# Substitutions in a nanobody against a DUF4177 domain-containing protein

The target was a DUF4177 domain-containing protein from Alteromonadales.

Target sequence: MSKKIWNVKFIAGNPEIFTAVKIADKSPFTRAAANEAFENLASKGWRVWVEHVDTGERIAESSAEKQYSTQ

Starting nanobody, numbered sequentially along the chain: QVQLVESGGGLVQAGDSLRLACAASGITGSIDEMGWFRQAPGKEREYIARINWDDGSAYYADSVKGRYTISRDNAKNTAYLQMNSLKPEDTANYYCAALVKEPGDEWGEYDDYWGQGTQVTVSS

Predicted complex (target, then binder):
């Protein structure tokens, strides 16, 4: 049985303005589910990472572009 | 489509007060936070304040702490910025912004929106 010990976090919106770090809905995940959420969010351009709920160890992190509202 | 409209700007004298409003329309998700920036000509944008929509917690930049108060009216989807003891250095275009959580997303996704700005000019 895989443990649900991985949070998927991402930077929402413009971090210059807002409390930008958010936890993906349904966190924490098993490793496999975290990788699925991570890949989906990263493919949409979010800066996203997977971290251990207790230690904060990061096992994946995207280099994705920021999404901002147009002006 | 989401629109943010600022109002309440104008020309005032040093020491005066102004109250800005930012009304959001077209919201289909839920507002997470609203906030205010300002930008003076030839300067970088400066964060001023933001408010958490659910619990009303407010956060301020040091440059305005004690002089400005942010508030919101959930029923009107409107944030307010009360500006007291205005100084010439407060002269700027004031923009509001909103962070909105989108409906229907499996893991939760957000968009941010900006208003067009309202000018505040403080004469000495």
């Amino acid at each position: 049985m895989s443990k649900k010990i991985w949070n998927v976090k991402f930077i929402a919106g413009n971090p210059e303005i807002f409390t930008a770090v958010k936890i993906a809905d349904k966190s924490p995940f098993t490793r496999a589910a975290a990788n699925e959420a991570f890949e989906n969010l990263a493919s949409k351009g979010w800066r996203v990472w997977v971290e251990h709920v207790d230690t904060g160890e990061r096992i994946a992190e995207s280099s994705a572009e920021k999404q901002y509202s147009t002006q | 489509q989401v629109q943010l409209v600022e109002s309440g700007g104008g020309l005032v004298q040093a020491g005066d007060s102004l109250r800005l409003a930012c009304a959001a329309s077209g919201i289909t998700g839920s507002i997470d936070e609203m906030g205010w920036f300002r930008q003076a000509p030839g300067k970088e944008r400066e964060y001023i304040a933001r408010i958490n929509w659910d619990d009303g917690s407010a956060y301020y930049a040091d440059s305005v702490k004690g002089r400005y108060t942010i508030s919101r009216d959930n029923a009107k989807n409107t944030a307010y910025l009360q500006m007291n003891s205005l100084k010439p250095e407060d002269t700027a275009n004031y923009y509001c912004a909103a962070l909105v959580k989108e409906p229907g997303d499996e893991w939760g996704e957000y968009d941010d929106y900006w208003g067009q700005g309202t000018q505040v000019t403080v004469s000495s």

All structures were computed, and every change in binding reflects a model's assessment of the predicted interface rather than a measurement.

## Tyr113 to Asp

Substituting Tyr113 to Asp in CDR3 was predicted to be tolerated. Neither side chain made a lasting contact with the target, which probably explains why a charge could replace the ring. The starting nanobody remained the reference.

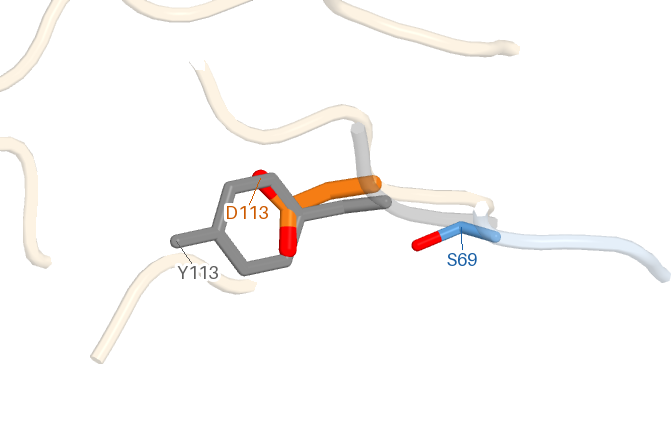
Tyr113 to Asp with target Ser69, showing the old side chain in gray, the new one in orange and the target in blue. These views use one predicted model apiece and draw its polar contacts as dashes; some don't hold up in repeat predictions, and the text doesn't count them.

## Leu99 to Ile

Leu99 to Ile, in CDR3, was predicted to weaken binding and was not retained. Leucine had rested against target Phe18, whereas the variant could not be placed reliably. Isoleucine is similarly hydrophobic but branches nearer the backbone, suggesting that shape mattered here.

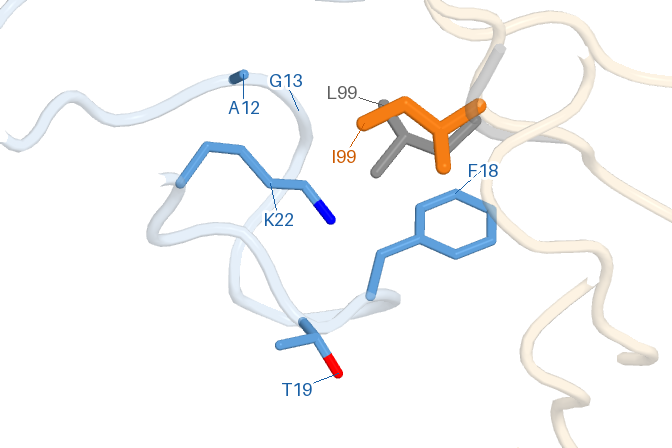
Leu99 to Ile with target Ala12, Phe18, Thr19 and Lys22.

## Glu33 to Ser and Trp107 to Ile

Together, Glu33 to Ser in CDR1 and Trp107 to Ile in CDR3 were predicted to be tolerated, leaving the reference unchanged. Serine gave up glutamate's hydrogen bonds to target Thr19 and only grazed Phe18. Tryptophan had lain against target Phe29, Ala37, Asn40 and Leu41, with a backbone hydrogen bond to Asp25; isoleucine met target Phe10, Ala24 and Leu41 instead. The nanobody shifted and brought its Phe37 and Tyr47 onto target Phe18, perhaps offsetting the losses.

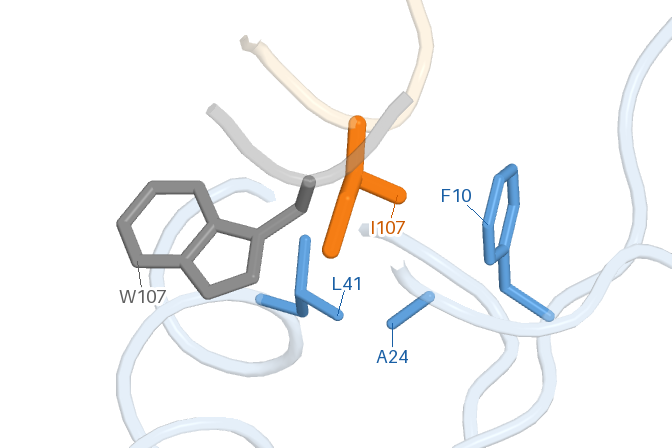
Trp107 to Ile with target Phe10, Ala24 and Leu41, the old binder laid onto the new pose.

## Asp32 to Glu and Glu109 to Trp

Binding was expected to remain about level with Asp32 to Glu in CDR1 and Glu109 to Trp in CDR3, and neither was kept. The longer acid at 32 preserved the salt bridge to target Lys22. Glu109 had touched target Trp46 and formed a salt bridge with Lys44, which tryptophan merely brushed, so that bridge appeared dispensable in this combination.

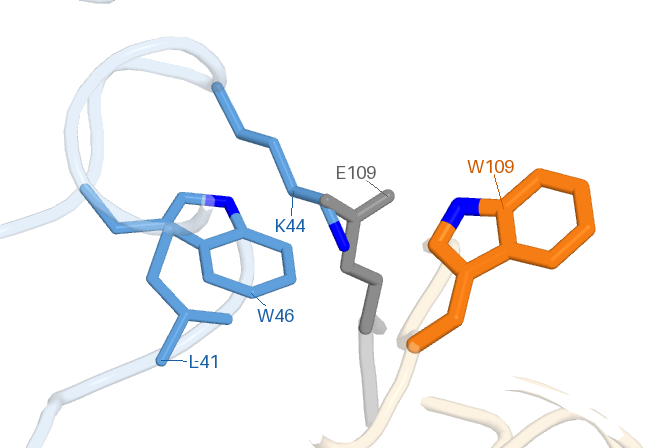
Glu109 to Trp with target Leu41, Lys44 and Trp46.

## Leu99 to Trp and Gly108 to His

The CDR3 pair Leu99 to Trp and Gly108 to His was predicted to be severely damaging and was discarded. Leucine had contacted target Phe18, while glycine lay at the fringe of target Phe10 and Asp25. No dependable arrangement emerged for the variant. Both substitutions added bulk, but their effects could not be separated.

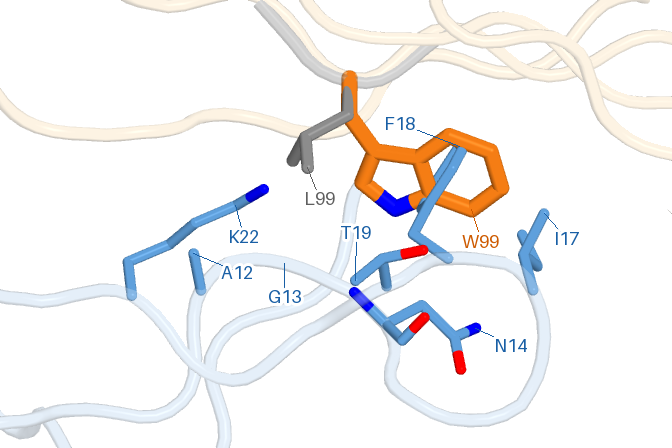
Leu99 to Trp with target Ala12, Ile17, Phe18 and Lys22, the variant laid onto the earlier pose.

## Glu33 to Leu

Glu33 to Leu was predicted to strengthen binding and became the reference. Leucine stayed against target Phe18 but could not make glutamate's hydrogen bonds to Thr19. The nanobody's Phe37 also reached target Phe18, and its Arg50 switched from the side chain of target Thr19 to the backbone. A nonpolar neighbor plausibly suited the aromatic ring better than a carboxylate, which is costly to shield from water.

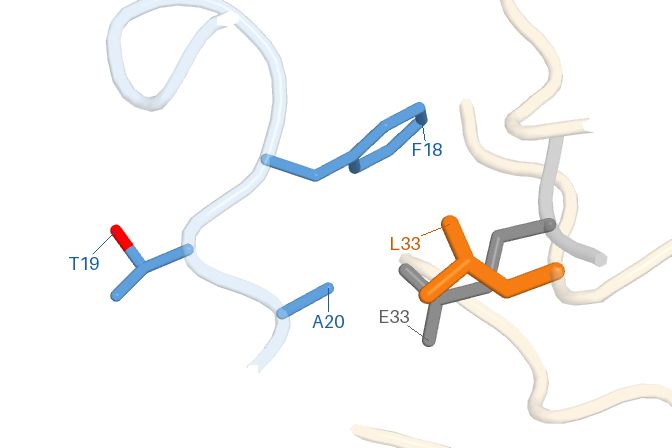
Glu33 to Leu with target Phe18, Thr19 and Ala20.

## Tyr110 to Phe

With Tyr110 to Phe in CDR3, the nanobody was expected to be a much weaker binder, and tyrosine was kept. It had nestled among target Phe10, Ala12, Lys22 and Trp46; the variant had no reliable binding position. Only a hydroxyl was removed, and the modelled contacts did not explain its importance.

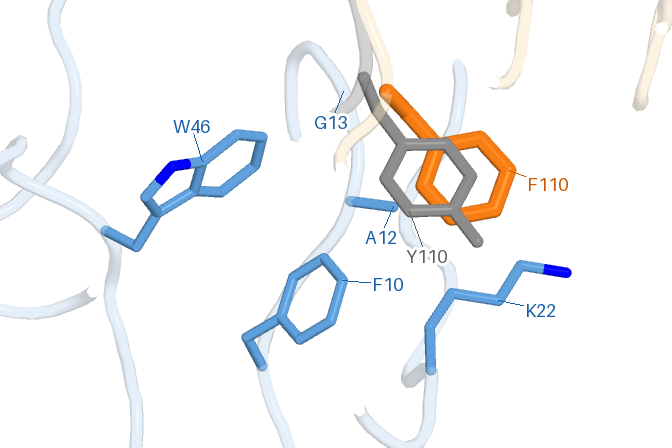
Tyr110 to Phe with target Phe10, Ala12, Lys22 and Trp46.

## Leu33 to Phe and Arg50 to Tyr

Combining Leu33 to Phe with Arg50 to Tyr in CDR2 was predicted to weaken binding greatly, so the reference stood. Both original residues had flanked target Phe18, and arginine had hydrogen-bonded to the backbone of target Thr19. The variant's placement was uncertain. Rigid rings may have crowded this site, although neither substitution could be blamed individually.

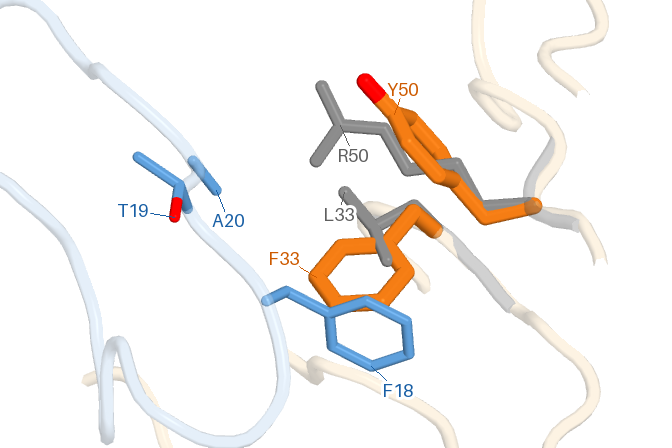
Arg50 to Tyr and Leu33 to Phe with target Phe18, Thr19 and Ala20, the variant laid onto the earlier pose.

## Trp107 to Lys and Tyr110 to Leu

Trp107 to Lys with Tyr110 to Leu was predicted to be highly damaging and was dropped. Tryptophan had covered the target helix around Ala37 and Leu41, and tyrosine the strand bearing Phe10 and Ala12. Losing both rings left no credible complex. Since position 110 had already proved sensitive, the lysine's contribution was unclear.

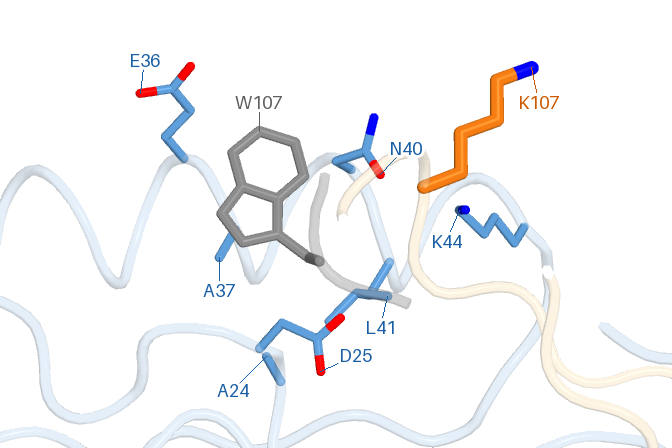
Trp107 to Lys with target Asp25, Ala37, Asn40 and Leu41, the variant laid onto the earlier pose.

## Gly35 to Met

Gly35 to Met, in CDR1, was expected to give a far weaker binder and was rejected. Methionine pressed against target Phe18, which glycine had scarcely reached, but the nanobody's Leu33, Phe37 and Arg50 all lost that ring. Glycine's lack of a side chain apparently left the space that the ring needed.

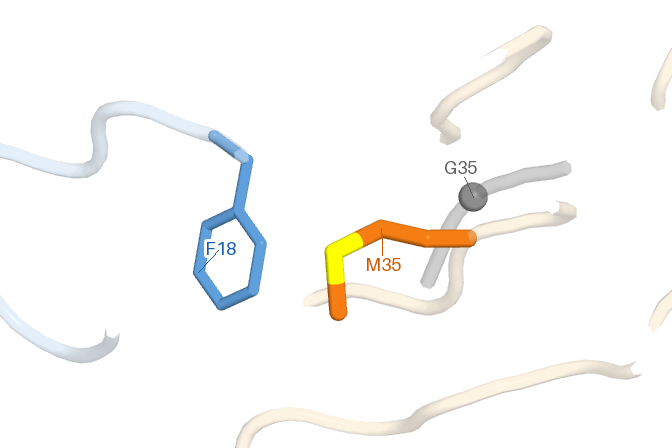
Gly35 to Met with target Phe18.

## Lys101 to Glu

The CDR3 charge reversal Lys101 to Glu was predicted to be advantageous and became the reference. It removed a salt bridge to target Asp25 and made no stable contact in return, while the nanobody's Trp107 lost target Asp25 and Phe29. Elsewhere, the nanobody's Tyr47 reached target Phe18, its Asp112 hydrogen-bonded to that residue's backbone, and its Leu99 moved to target Thr19. The benefit may have come from closer engagement of this target loop, since the contacts at 101 did not explain it.

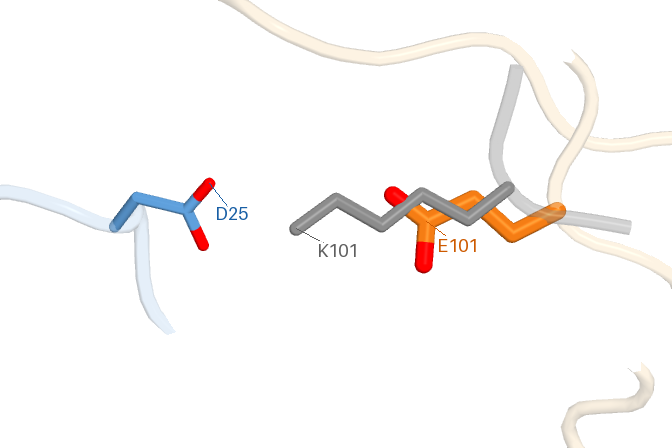
Lys101 to Glu with target Asp25.

## Asp112 to Asn

Asp112 to Asn, in CDR3, was predicted to be tolerated and did not displace the reference. The amide preserved the acid's hydrogen bonds to the backbone of target Asn14 and Phe18, and its contact with Ile17. The position seemed to need hydrogen bonding more than charge.

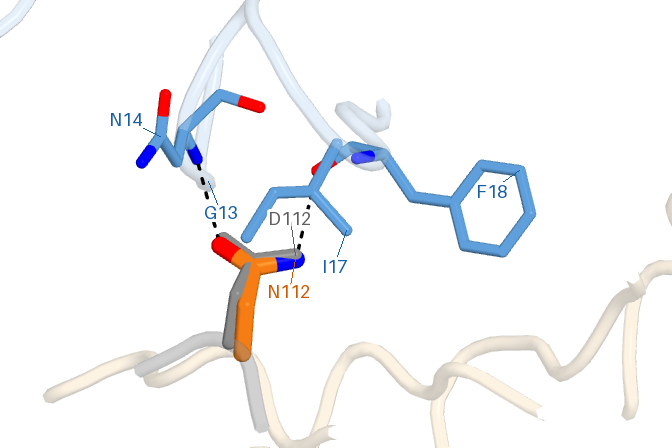
Asp112 to Asn with target Gly13, Asn14, Ile17 and Phe18.

## Met34 to Tyr

Met34 to Tyr, in CDR1, was predicted to weaken binding and was set aside. Either side chain made only marginal contact with target Phe18, yet the nanobody's Arg50 and Asp112 lost their interactions with that residue. Position 34 usually faces the nanobody core, so the larger ring probably acted indirectly.

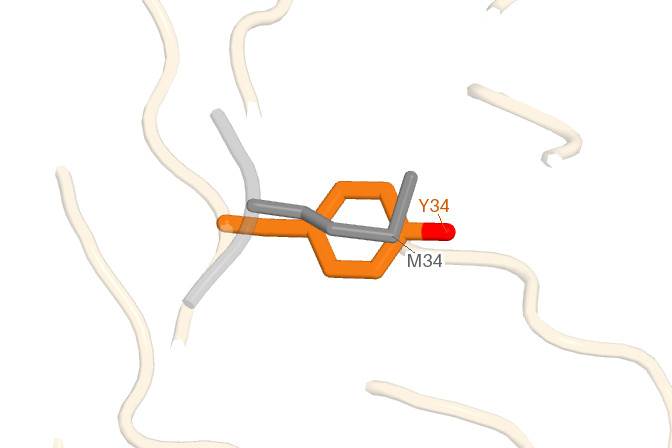
Close-up of Met34 to Tyr, with no target residue near enough to be drawn.

## Gly35 to Tyr

Gly35 to Tyr was predicted to be very damaging, and glycine stayed. Tyrosine contacted target Phe18, but the nanobody shifted, its Phe37 and Ala97 left that ring, and its Arg50 lost the hydrogen bond to target Thr19. A new salt bridge from the nanobody's Arg45 to target Glu16 did not compensate. Like methionine, tyrosine seemed to fill a necessary hollow.

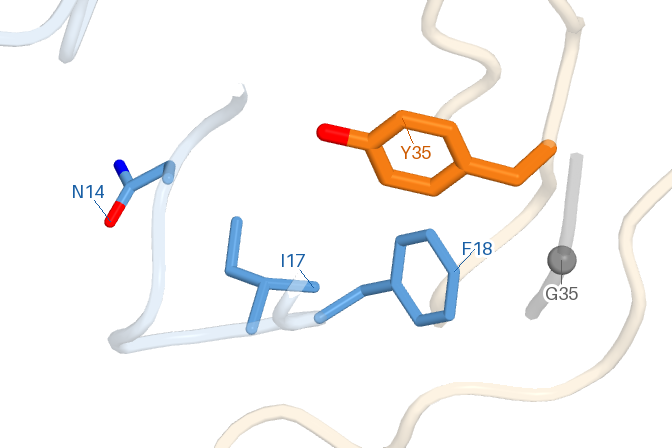
Gly35 to Tyr with target Asn14, Ile17 and Phe18.

## Leu33 to Phe and Asp112 to Pro

The variant carrying Leu33 to Phe and Asp112 to Pro was expected to be a much weaker binder and was not pursued. It could not be positioned with confidence. Proline cannot reproduce aspartate's hydrogen bonds to target Asn14 and Phe18, and phenylalanine may have been too large for leucine's place beside that ring. Either could have been responsible.

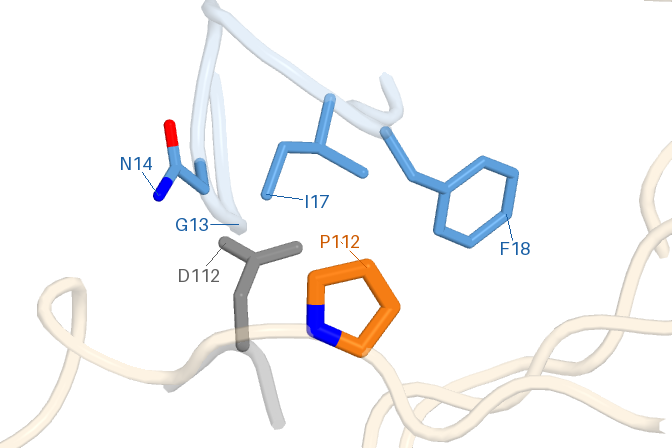
Asp112 to Pro with target Gly13, Asn14, Ile17 and Phe18.

## Leu99 to Glu

Leu99 to Glu was predicted to be damaging and was not adopted. Leucine had touched target Thr19, whereas glutamate met target Phe18 and formed a salt bridge with Lys22. However, the nanobody's Arg50 and Asp112 lost their hydrogen bonds to the backbone of target Thr19 and Phe18, respectively. The new ion pair apparently did not repay that disturbance.

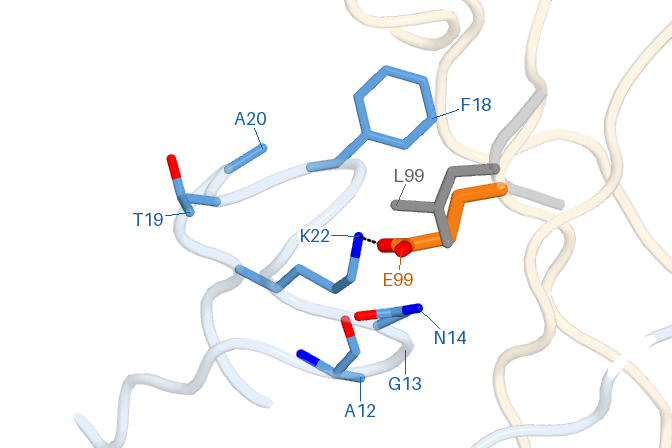
Leu99 to Glu with target Phe18, Thr19 and Lys22.

## Gly108 to Phe

Gly108 to Phe was expected to yield a weaker binder, so the reference was kept. Glycine's backbone had hydrogen-bonded to target Lys44, while phenylalanine found no consistent partner. The salt bridges from the nanobody's Asp105 and Glu109 to that lysine also disappeared, suggesting a change in the shape of CDR3.

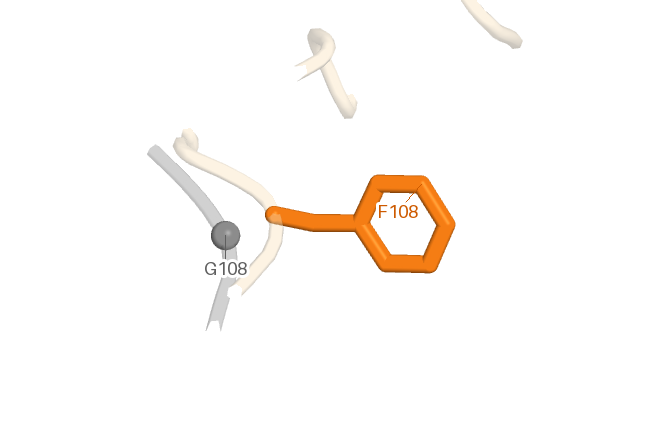
Close-up of Gly108 to Phe, with no target residue within drawing range.

## Gly108 to Asp

Gly108 to Asp was predicted to weaken binding and was left out. Aspartate lay near the like charge of target Asp25, and the same interactions with target Lys44 were lost. As both a ring and an acid had this effect, the loop probably relied on glycine's small size or backbone flexibility.

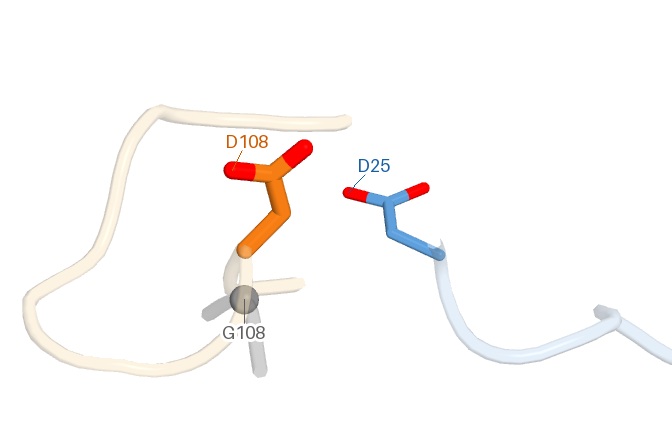
Gly108 to Asp with target Asp25.

## Trp107 to Tyr and Asp112 to Asn

Trp107 to Tyr with Asp112 to Asn was predicted to strengthen binding, and both were carried forward. Tyrosine kept tryptophan's contacts with target Ala37, Asn40 and Leu41, and recovered target Phe29 and the backbone hydrogen bond to Asp25. Asparagine maintained the bonds to target Asn14 and Phe18. Because it had been neutral alone in the same reference, the gain probably came from tyrosine, whose smaller ring may have fitted better. The nanobody's Glu101 now lay near target Asp25, a possible repulsion.

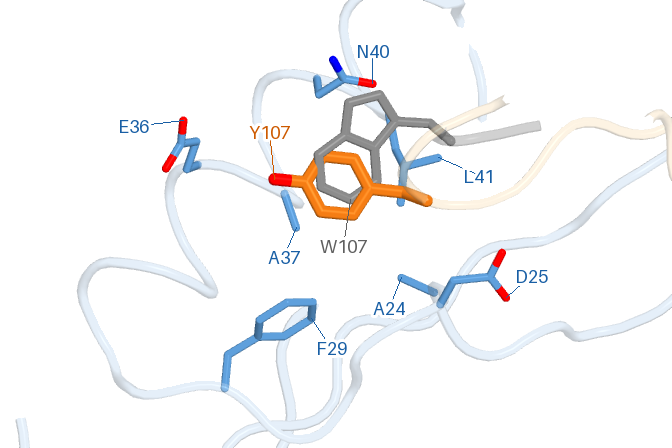
Trp107 to Tyr with target Asp25, Phe29, Ala37, Asn40 and Leu41.

## The resulting nanobody

The best design combined Glu33 to Leu, Lys101 to Glu, Trp107 to Tyr and Asp112 to Asn. It was expected to be a far stronger binder than the starting nanobody, although confidence in its modelled interface was only moderate.

Final sequence: QVQLVESGGGLVQAGDSLRLACAASGITGSIDLMGWFRQAPGKEREYIARINWDDGSAYYADSVKGRYTISRDNAKNTAYLQMNSLKPEDTANYYCAALVEEPGDEYGEYDNYWGQGTQVTVSS

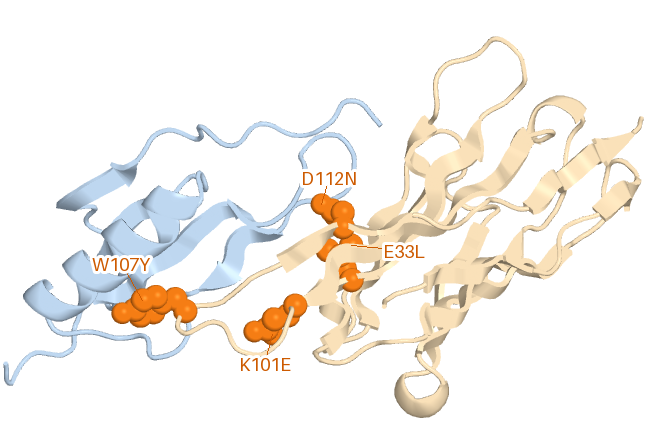
The final complex, with the target in pale blue, the nanobody in pale orange and the substituted side chains as orange spheres.

## What the predictions favored

Above all, the predictions favored a largely nonpolar pocket for target Phe18, lined by the nanobody's Leu33, Phe37, Tyr47, Arg50 and Ala97 and kept open by Gly35. Arg50 and either Asp or Asn at 112 secured the backbone of that target loop. In CDR3, the preferred residues were leucine at 99, glutamate over lysine at 101, tyrosine at 107 against the target helix, glycine at 108, and tyrosine with its hydroxyl at 110.

The nanobody's Asp32, Asp105 and Glu106 paired with target Lys22, Lys44 and Lys26, respectively, but salt bridges alone were a poor guide to predicted binding. The changes to avoid were added bulk at 34 or 35, replacement of Leu99, Gly108 or Tyr110, and new contacts gained at the expense of the fit around target Phe18.